Designing a minibinder against a RelE/StbE toxin

Our target is a RelE/StbE replicon stabilization toxin from Archaeoglobaceae, or possibly one domain of it.

The target sequence: MKIYLDRDAAKQVKKLKEDERSRILRRIKALEVDPFLGKKLKGRENTYSLRVGKFRAIYEIHADRDEIWVLKIDLRSRVYDRI

Our starting binder, 94 residues long: HLSKKEKKKRLKRTAKELRKIFKDFLEENKGMPKKAKKALRKAIKLLGKIAKEGKMDEDVRDDLVEYYFELVDHYDKAGEELFPKFMMFMMLNR

Predicted structure:
């Protein structure tokens, strides 16, 4: 599956410290091998949360288009505020 | 079409196999950083629990993924050597 970062996720990646960005991108890249690596979110179809230390990456699997969309990357206390 | 019983057997077998691989890696790489060693031991312990109980709910799965990537974050050799085996385990036992 091809991985896309939504505008919000791309902005959040740019704000991270270099070591945090590298760790998050490494785990996002692992989704190419297993899109179901994250935990499925209740109440929302095809949406998952990938844990990266204190951060969460929220992503959607669009199997019909062979795409994964990373929607948001933020601290676990804030990541669900506008999803 | 695997039954629940067959899926449980596969999970137990593959968890036991991955646990042995992780234990061998720990033995062969005693010089790894302390944080990597701690993460690896947590993964080994969790795999033992999975192998014994034959179940892996979402919380257990999430913990295993976190422990694996904590290991890789602190010891690049683990990512190079263990990634295919770890990912195969995760894919087989979705």
């Amino acid at each position: 599956m091809k991985i896309y970062l939504d505008r919000d996720a791309a902005k959040q990646v740019k704000k991270l410290k270099e070591d945090e960005r590298s760790r998050i991108l490494r785990r996002i890249k692992a989704l190419e091998v297993d899109p179901f690596l994250g935990k499925k979110l209740k109440g929302r179809e095809n949406t998952y949360s990938l844990r990266v230390g204190k951060f969460r990456a929220i992503y959607e699997i669009h199997a019909d288009r062979d795409e994964i969309w990373v929607l948001k990357i933020d601290l676990r206390s804030r990541v669900y505020d506008r999803i | 079409h695997l039954s629940k019983k067959e899926k449980k057997k596969r999970l137990k077998r593959t968890a036991k196999e991955l646990r042995k691989i992780f234990k061998d890696f720990l033995e062969e790489n005693k010089g790894m950083p302390k944080k990597a060693k701690k993460a690896l031991r947590k993964a080994i312990k969790l795999l033992g629990k999975i192998a014994k109980e034959g179940k892996m709910d979402e919380d257990v799965r999430d913990d295993l993924v976190e422990y694996y990537f904590e290991l890789v974050d602190h010891y690049d050799k683990a990512g190079e050597e263990l990634f295919p085996k770890f990912m195969m385990f995760m894919m087989l036992n979705r």

The site on the target is rich in arginine. A helix presents R23, R26 and R27, followed by the nonpolar A30 and V33. A loop carries D34, F36 and L37, and a nearby strand adds R51. The binder meets this surface with its third and fourth helices.

All the structures and binding effects here are computed, not measured, and they may be mistaken. Each mutant is compared with its parent, the best design up to that point.

1. We begin with E66K, F83M and M91S, and this binder is predicted to hold the target far more loosely. In the parent, E66 forms a salt bridge with target R27, rests against R51 and hydrogen-bonds to the backbone of G53. F83 covers target A30 and V33, and M91 lies against target D34. The mutant has no reliable pose, so its contacts are unknown. A lysine among arginines probably brings repulsion, though the other substitutions may also cost something.

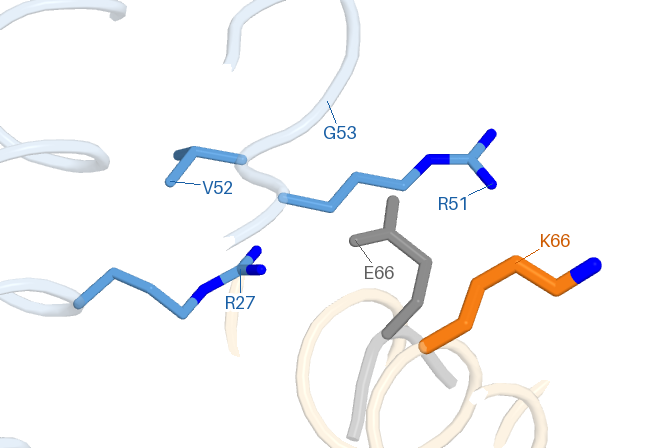
Binder substitution E66K beside target R27, R51, V52 and G53, with the old side chain gray, the new one orange and the target's residues blue. Each close-up shows one of several predicted models, with close polar atoms joined by dashes; a bond that most other predictions lack is treated as absent in the text.

2. Predicted affinity for the E58L, E70D mutant goes down. Both glutamates sit on helix 3, where E58 only grazes target K39 and K40, and E70 grazes target R27. Leucine removes a charge and aspartate shortens the reach, which might weaken attraction to this basic surface. But no dependable pose emerges, and such faint contacts explain little.

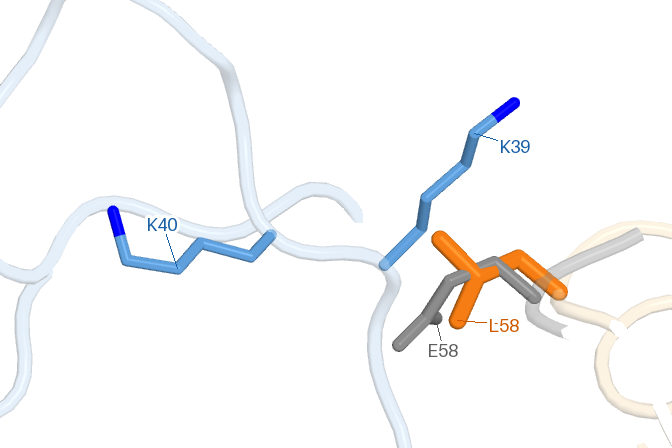
E58L with target K39 and K40.

3. With D73W and F83Y, the binder is expected to bind much less tightly. The parent's D73 pairs with target R23 and R27, and tryptophan replaces that charge with a bulky double ring. Tyrosine adds a hydroxyl where F83 meets the target's nonpolar A30 and V33. Either could be a poor fit, and without a trustworthy pose we cannot say which.

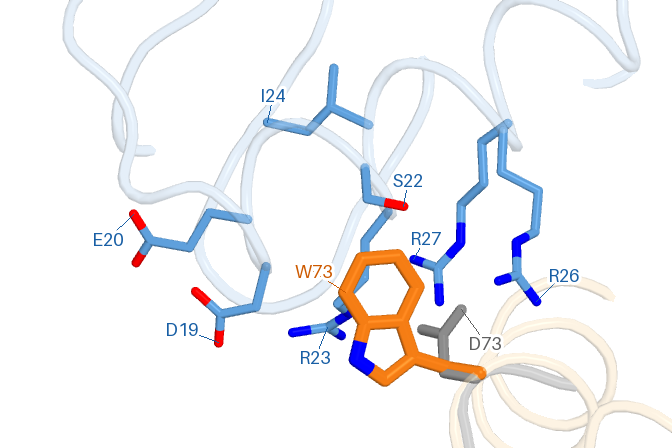
D73W, laid onto the parent's pose, near target D19, R23, R26 and R27.

4. One would expect the F69W, M87I mutant to bind far more weakly than the parent. F69 lies in the middle of the interface, on target R27, A30 and L37, while M87 reaches from helix 4 to target V33, D34 and L37. The mutant cannot be placed with confidence. Both new residues are still hydrophobic, so shape may be the issue: tryptophan is larger, and isoleucine is branched and less flexible.

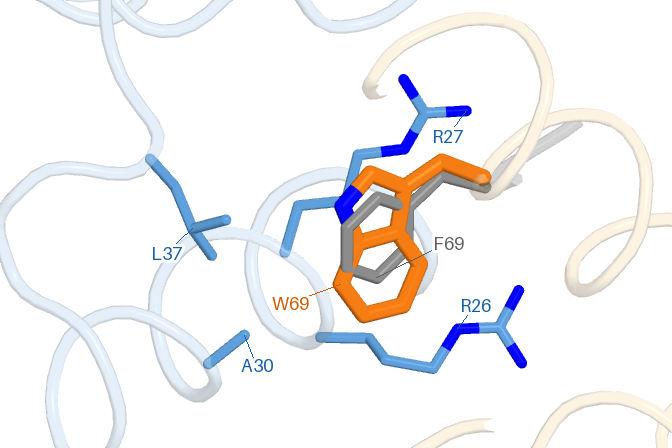
F69W among target R26, R27, A30 and L37.

5. Were the binder to take on F83V and M91K, the predicted result would be a loss of binding. Valine is probably too short to cover target A30 and V33 as F83 does. Lysine could in principle pair with target D34, where M91 rests, but we have no credible pose to show it. The starting design remains the parent.

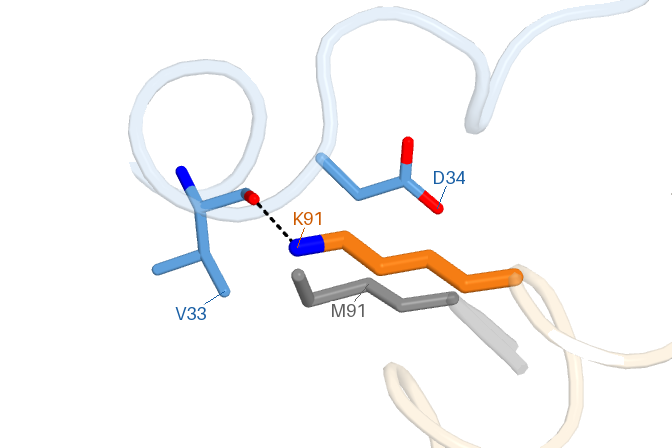
M91K beside target V33 and D34.

6. As for D62E, D73F and P84G, this binder is predicted to hold the target far more tightly. F73 gives up the aspartate's salt bridges to target R23 and R27 and lies against D19 and R23 instead, plausibly because a flat ring suits the long arginine side chain. Binder E70 now pairs with target R23, and binder F69 gains contact with target R26.

E62 still touches target R51 but lacks the salt bridge D62 made, and binder D59 loses its bridge to target K39. Position 84 makes no lasting contact before or after, though removing a proline may relax helix 4. We cannot divide the credit, and all three substitutions go into the new parent.

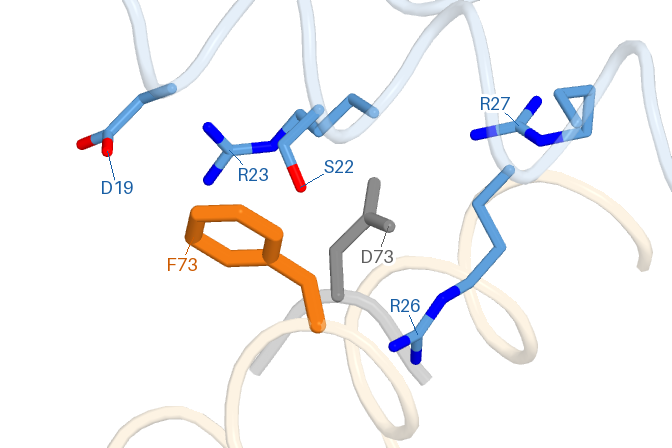
D73F with target D19, S22, R23, R26 and R27.

7. Predicted affinity for the E58D, R61M, D63E mutant drops sharply, and its pose is uncertain. The parent's R61 hydrogen-bonds to the backbone of target F36 and L37, which a methionine side chain cannot do. D63 pairs with target R51, and the longer glutamate may sit less well there. E58 hardly reaches target K39. The lost hydrogen bonding is a reasonable suspect, but it is not tested alone.

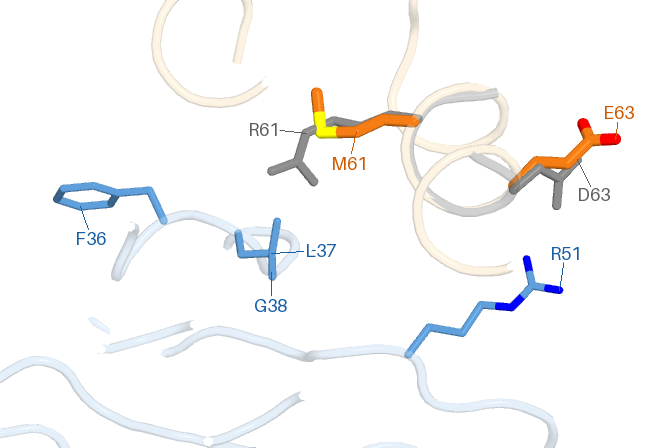
R61M and D63E, laid onto the parent's pose, with target F36, L37, G38 and R51.

8. With V65I, V72F and M87L, binding is expected to be much weaker. In this parent, V65 touches target R27, V72 rests on target R26 with a backbone hydrogen bond, and M87 fits against target V33, D34 and L37. Both valines grow and the methionine gives way to a branched chain, so crowding is possible. There is no firm pose to check that against.

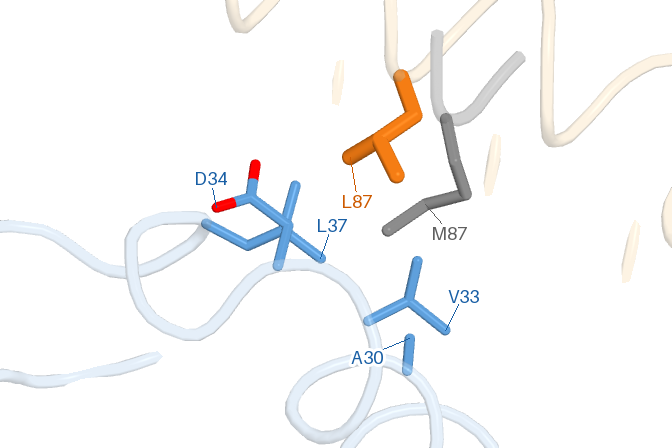
M87L among target A30, V33, D34 and L37.

9. We would expect the E58D, E70M, R94I mutant to bind far more weakly. Binder E70 forms a salt bridge with target R23. R94, at the binder's tail, forms one with target D34 and leans on F36. Nonpolar replacements can keep neither pairing, which probably matters more than shortening the peripheral E58. Again the binder finds no convincing placement.

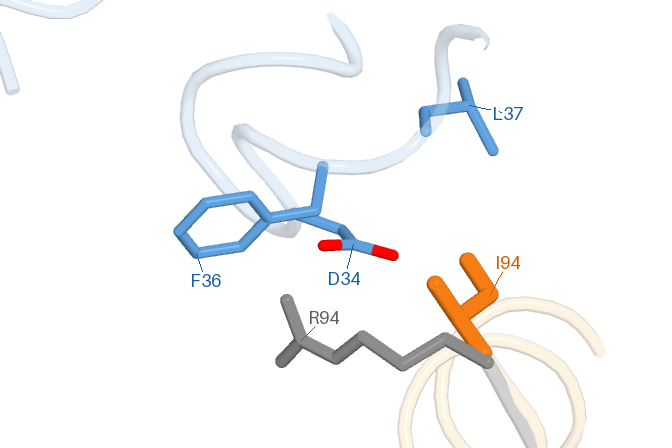
R94I, laid onto the parent's pose, beside target D34, F36 and L37.

10. Introducing V72F and F73D brings a predicted loss of binding. F72 still rests on target R26, but the backbone hydrogen bond is gone. The restored D73 touches target R23 and pairs with R26 and R27, while losing the ring's contact with D19. Binder E70 lets go of target R23, and binder E62 comes off target R51. The new salt bridges apparently do not repay those losses.

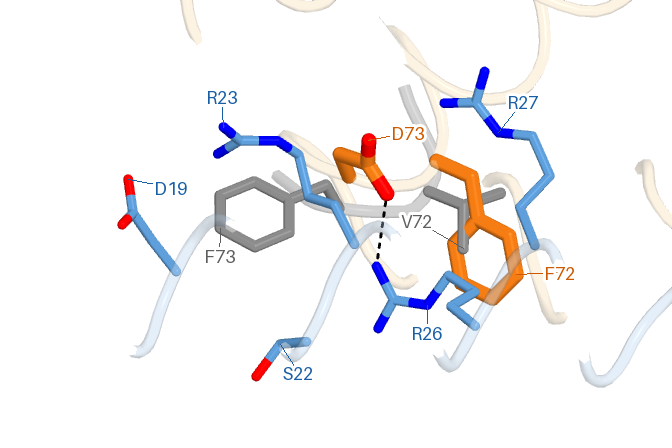
F73D and V72F near target D19, R23, R26 and R27.

11. With I21K and F73D, the modelled hold on the target is far looser. D73 again pairs with target R26 and R27, and binder E70 again loses target R23. Binder E62 shifts from target R51 to a salt bridge with R56, and binder F69 trades target R26 for L37. Position 21, on helix 1, has no steady contact with the target in either form. A lysine there might disturb the binder's own fold, although the interface cannot tell us that.

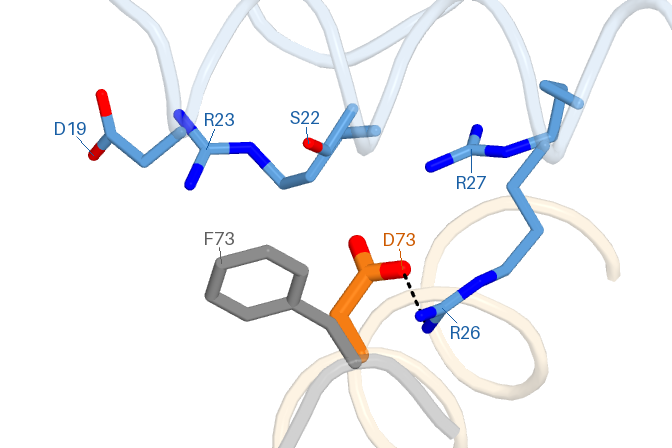
F73D with target D19, R23, R26 and R27.

12. Predicted affinity for the E66D, F73D, G84P mutant falls steeply. The parent's E66 bridges target R27 and R51 and lies against R51 and V52. The shorter D66 keeps R27 and the hydrogen bond to the G53 backbone, but no longer reaches R51 or V52. D73 behaves as before, with binder E70 losing target R23, and P84 stays clear of the target. Binder E62 gains a backbone hydrogen bond with target R51 and a salt bridge to R56, seemingly too little to compensate.

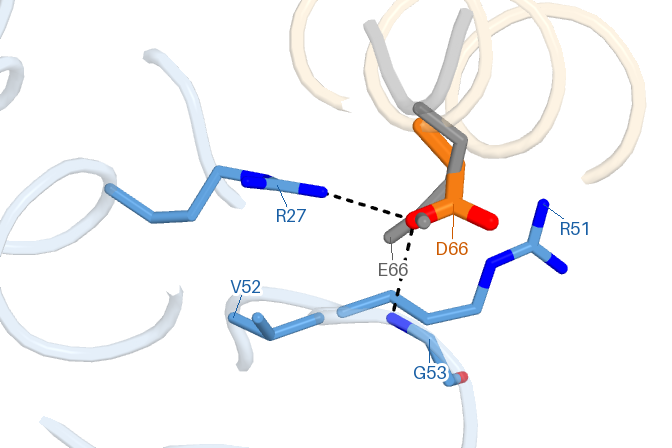
E66D with target R27, R51, V52 and G53.

13. With E62Q, F69W and D76N, the binder is expected to bind much less tightly, and no reliable pose is found. The amides remove negative charge where E62 touches target R51 and where D76 pairs with target R26. Tryptophan must fit where F69 lies on target R26, R27 and A30. F69W has now appeared in two weaker mutants, which suggests limited room, though it has company each time.

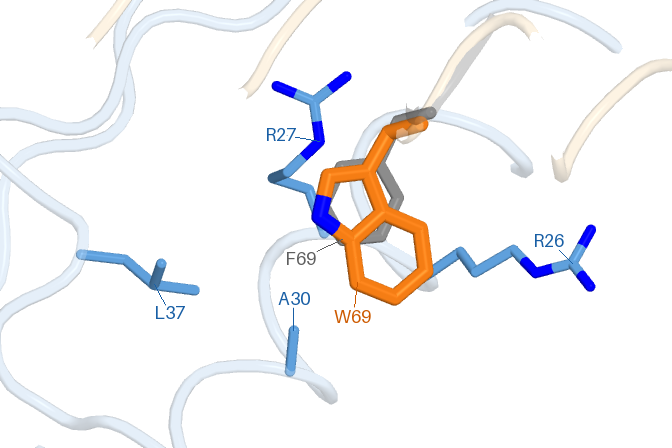
F69W against target R26, R27, A30 and L37.

14. One would expect the E70W, V72Q mutant to bind far more weakly than the parent. Tryptophan cannot keep E70's salt bridge to target R23, and glutamine puts a longer, polar chain where V72 rests on target R26. The pose is unresolved, but the result hints that a ring beside an arginine is no general recipe.

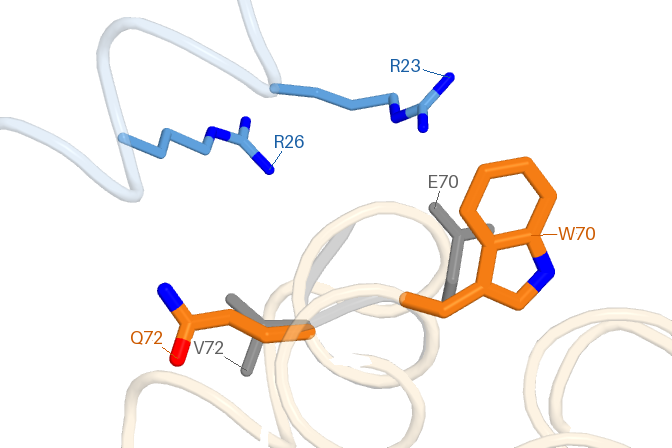
E70W and V72Q beside target R23 and R26.

15. Were the binder to take on A39S and M90Q, the predicted result would be an improvement in binding. Binder position 39, on helix 2, makes no steady contact as alanine or serine. Position 90, on helix 4, only brushes target D34 and L37 in either form. Binder R61 even loses its hydrogen bond to the backbone of target F36. A polar residue may suit the rim of the interface, but the contacts do not explain the gain. Both substitutions carry into the new parent.

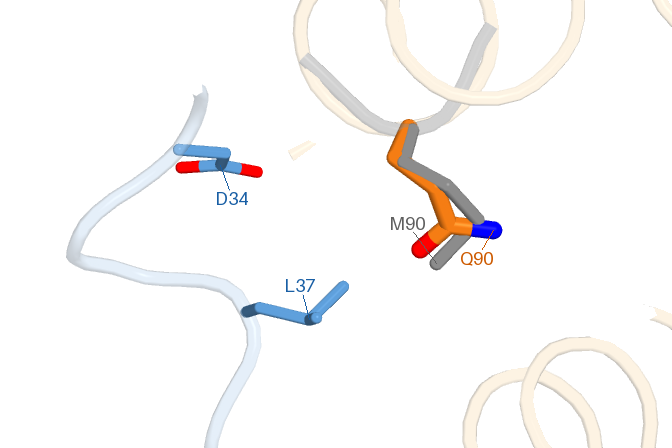
M90Q near target D34 and L37.

16. For R61A, E70W and F83I, the prediction is a far looser hold, with no dependable pose. Alanine cannot make R61's hydrogen bond to the backbone of target L37. Tryptophan again removes the charge paired with target R23, and isoleucine replaces the ring over target A30 and V33. Any of these could contribute.

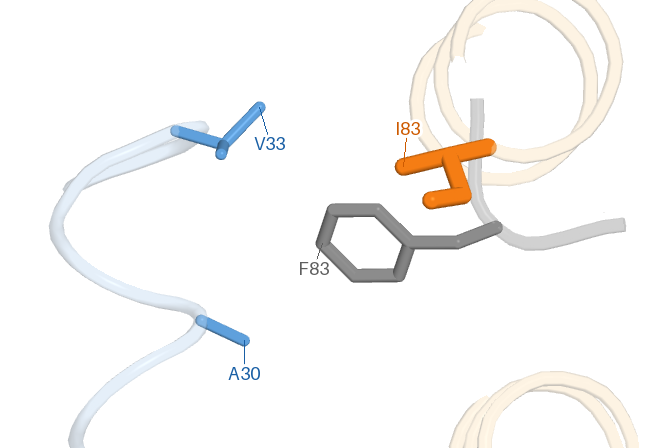
F83I, laid onto the parent's pose, with target A30 and V33.

17. Predicted affinity for the E62D, F73D mutant goes down sharply. D62 regains its salt bridge to target R51, D73 pairs with target R26 and R27, and binder D59 recovers target K39. Against that, position 73 loses target D19, and binder E66, F69 and E70 lose target V52, R26 and R23 respectively. Since G84 is still present, the glycine alone seems unable to account for the gain in mutant 6.

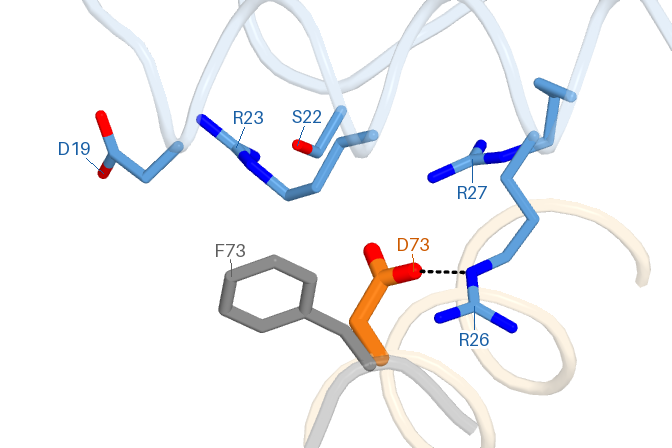
F73D beside target D19, R23, R26 and R27.

The best design overall is mutant 15, which carries A39S, D62E, D73F, P84G and M90Q. Its modelled interface is confident, and it is predicted to bind far more tightly than the starting design.

Its sequence: HLSKKEKKKRLKRTAKELRKIFKDFLEENKGMPKKAKKSLRKAIKLLGKIAKEGKMDEDVREDLVEYYFELVFHYDKAGEELFGKFMMFQMLNR

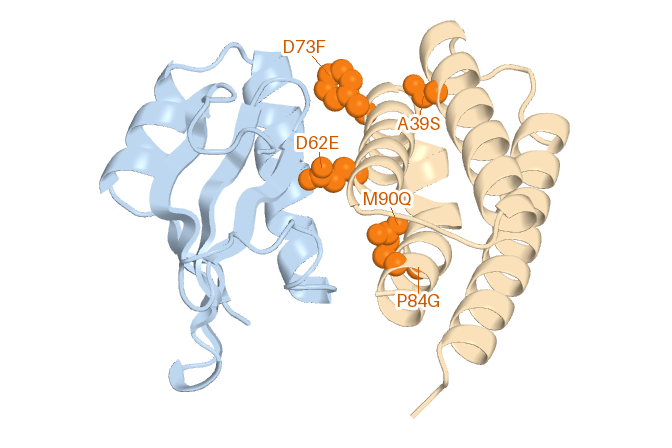
The final complex, with the target pale blue, the binder pale orange and the side chains that differ from the start as orange spheres.

So what does this target want? The substitutions always come in groups, so our conclusions about single positions are inferences. The predictions favor acidic binder residues facing the target's arginines: D63 at R51, E66 reaching both R27 and R51, E70 at R23 and D76 at R26. They also favor phenylalanine at binder position 73, against target D19 and R23, alongside glutamate at 62. Every return to D73 is predicted to bind more weakly and loses E70's pairing, despite making salt bridges of its own.

For packing, the predictions favor keeping binder V65, F69 and V72 on helix 3, and F83, M87 and M91 on helix 4, over the target surface running from R26 to L37. At the target's loop, they favor binder R61 for hydrogen bonding to the L37 backbone and binder R94 for pairing with D34.

They weigh against reversing or shortening the binder's E66, removing the charge at 70, placing tryptophan at 69, 70 or 73, and replacing F83 or M87, even with similar residues. Above all, they favor a balance of charge pairing and close fit over simply adding salt bridges.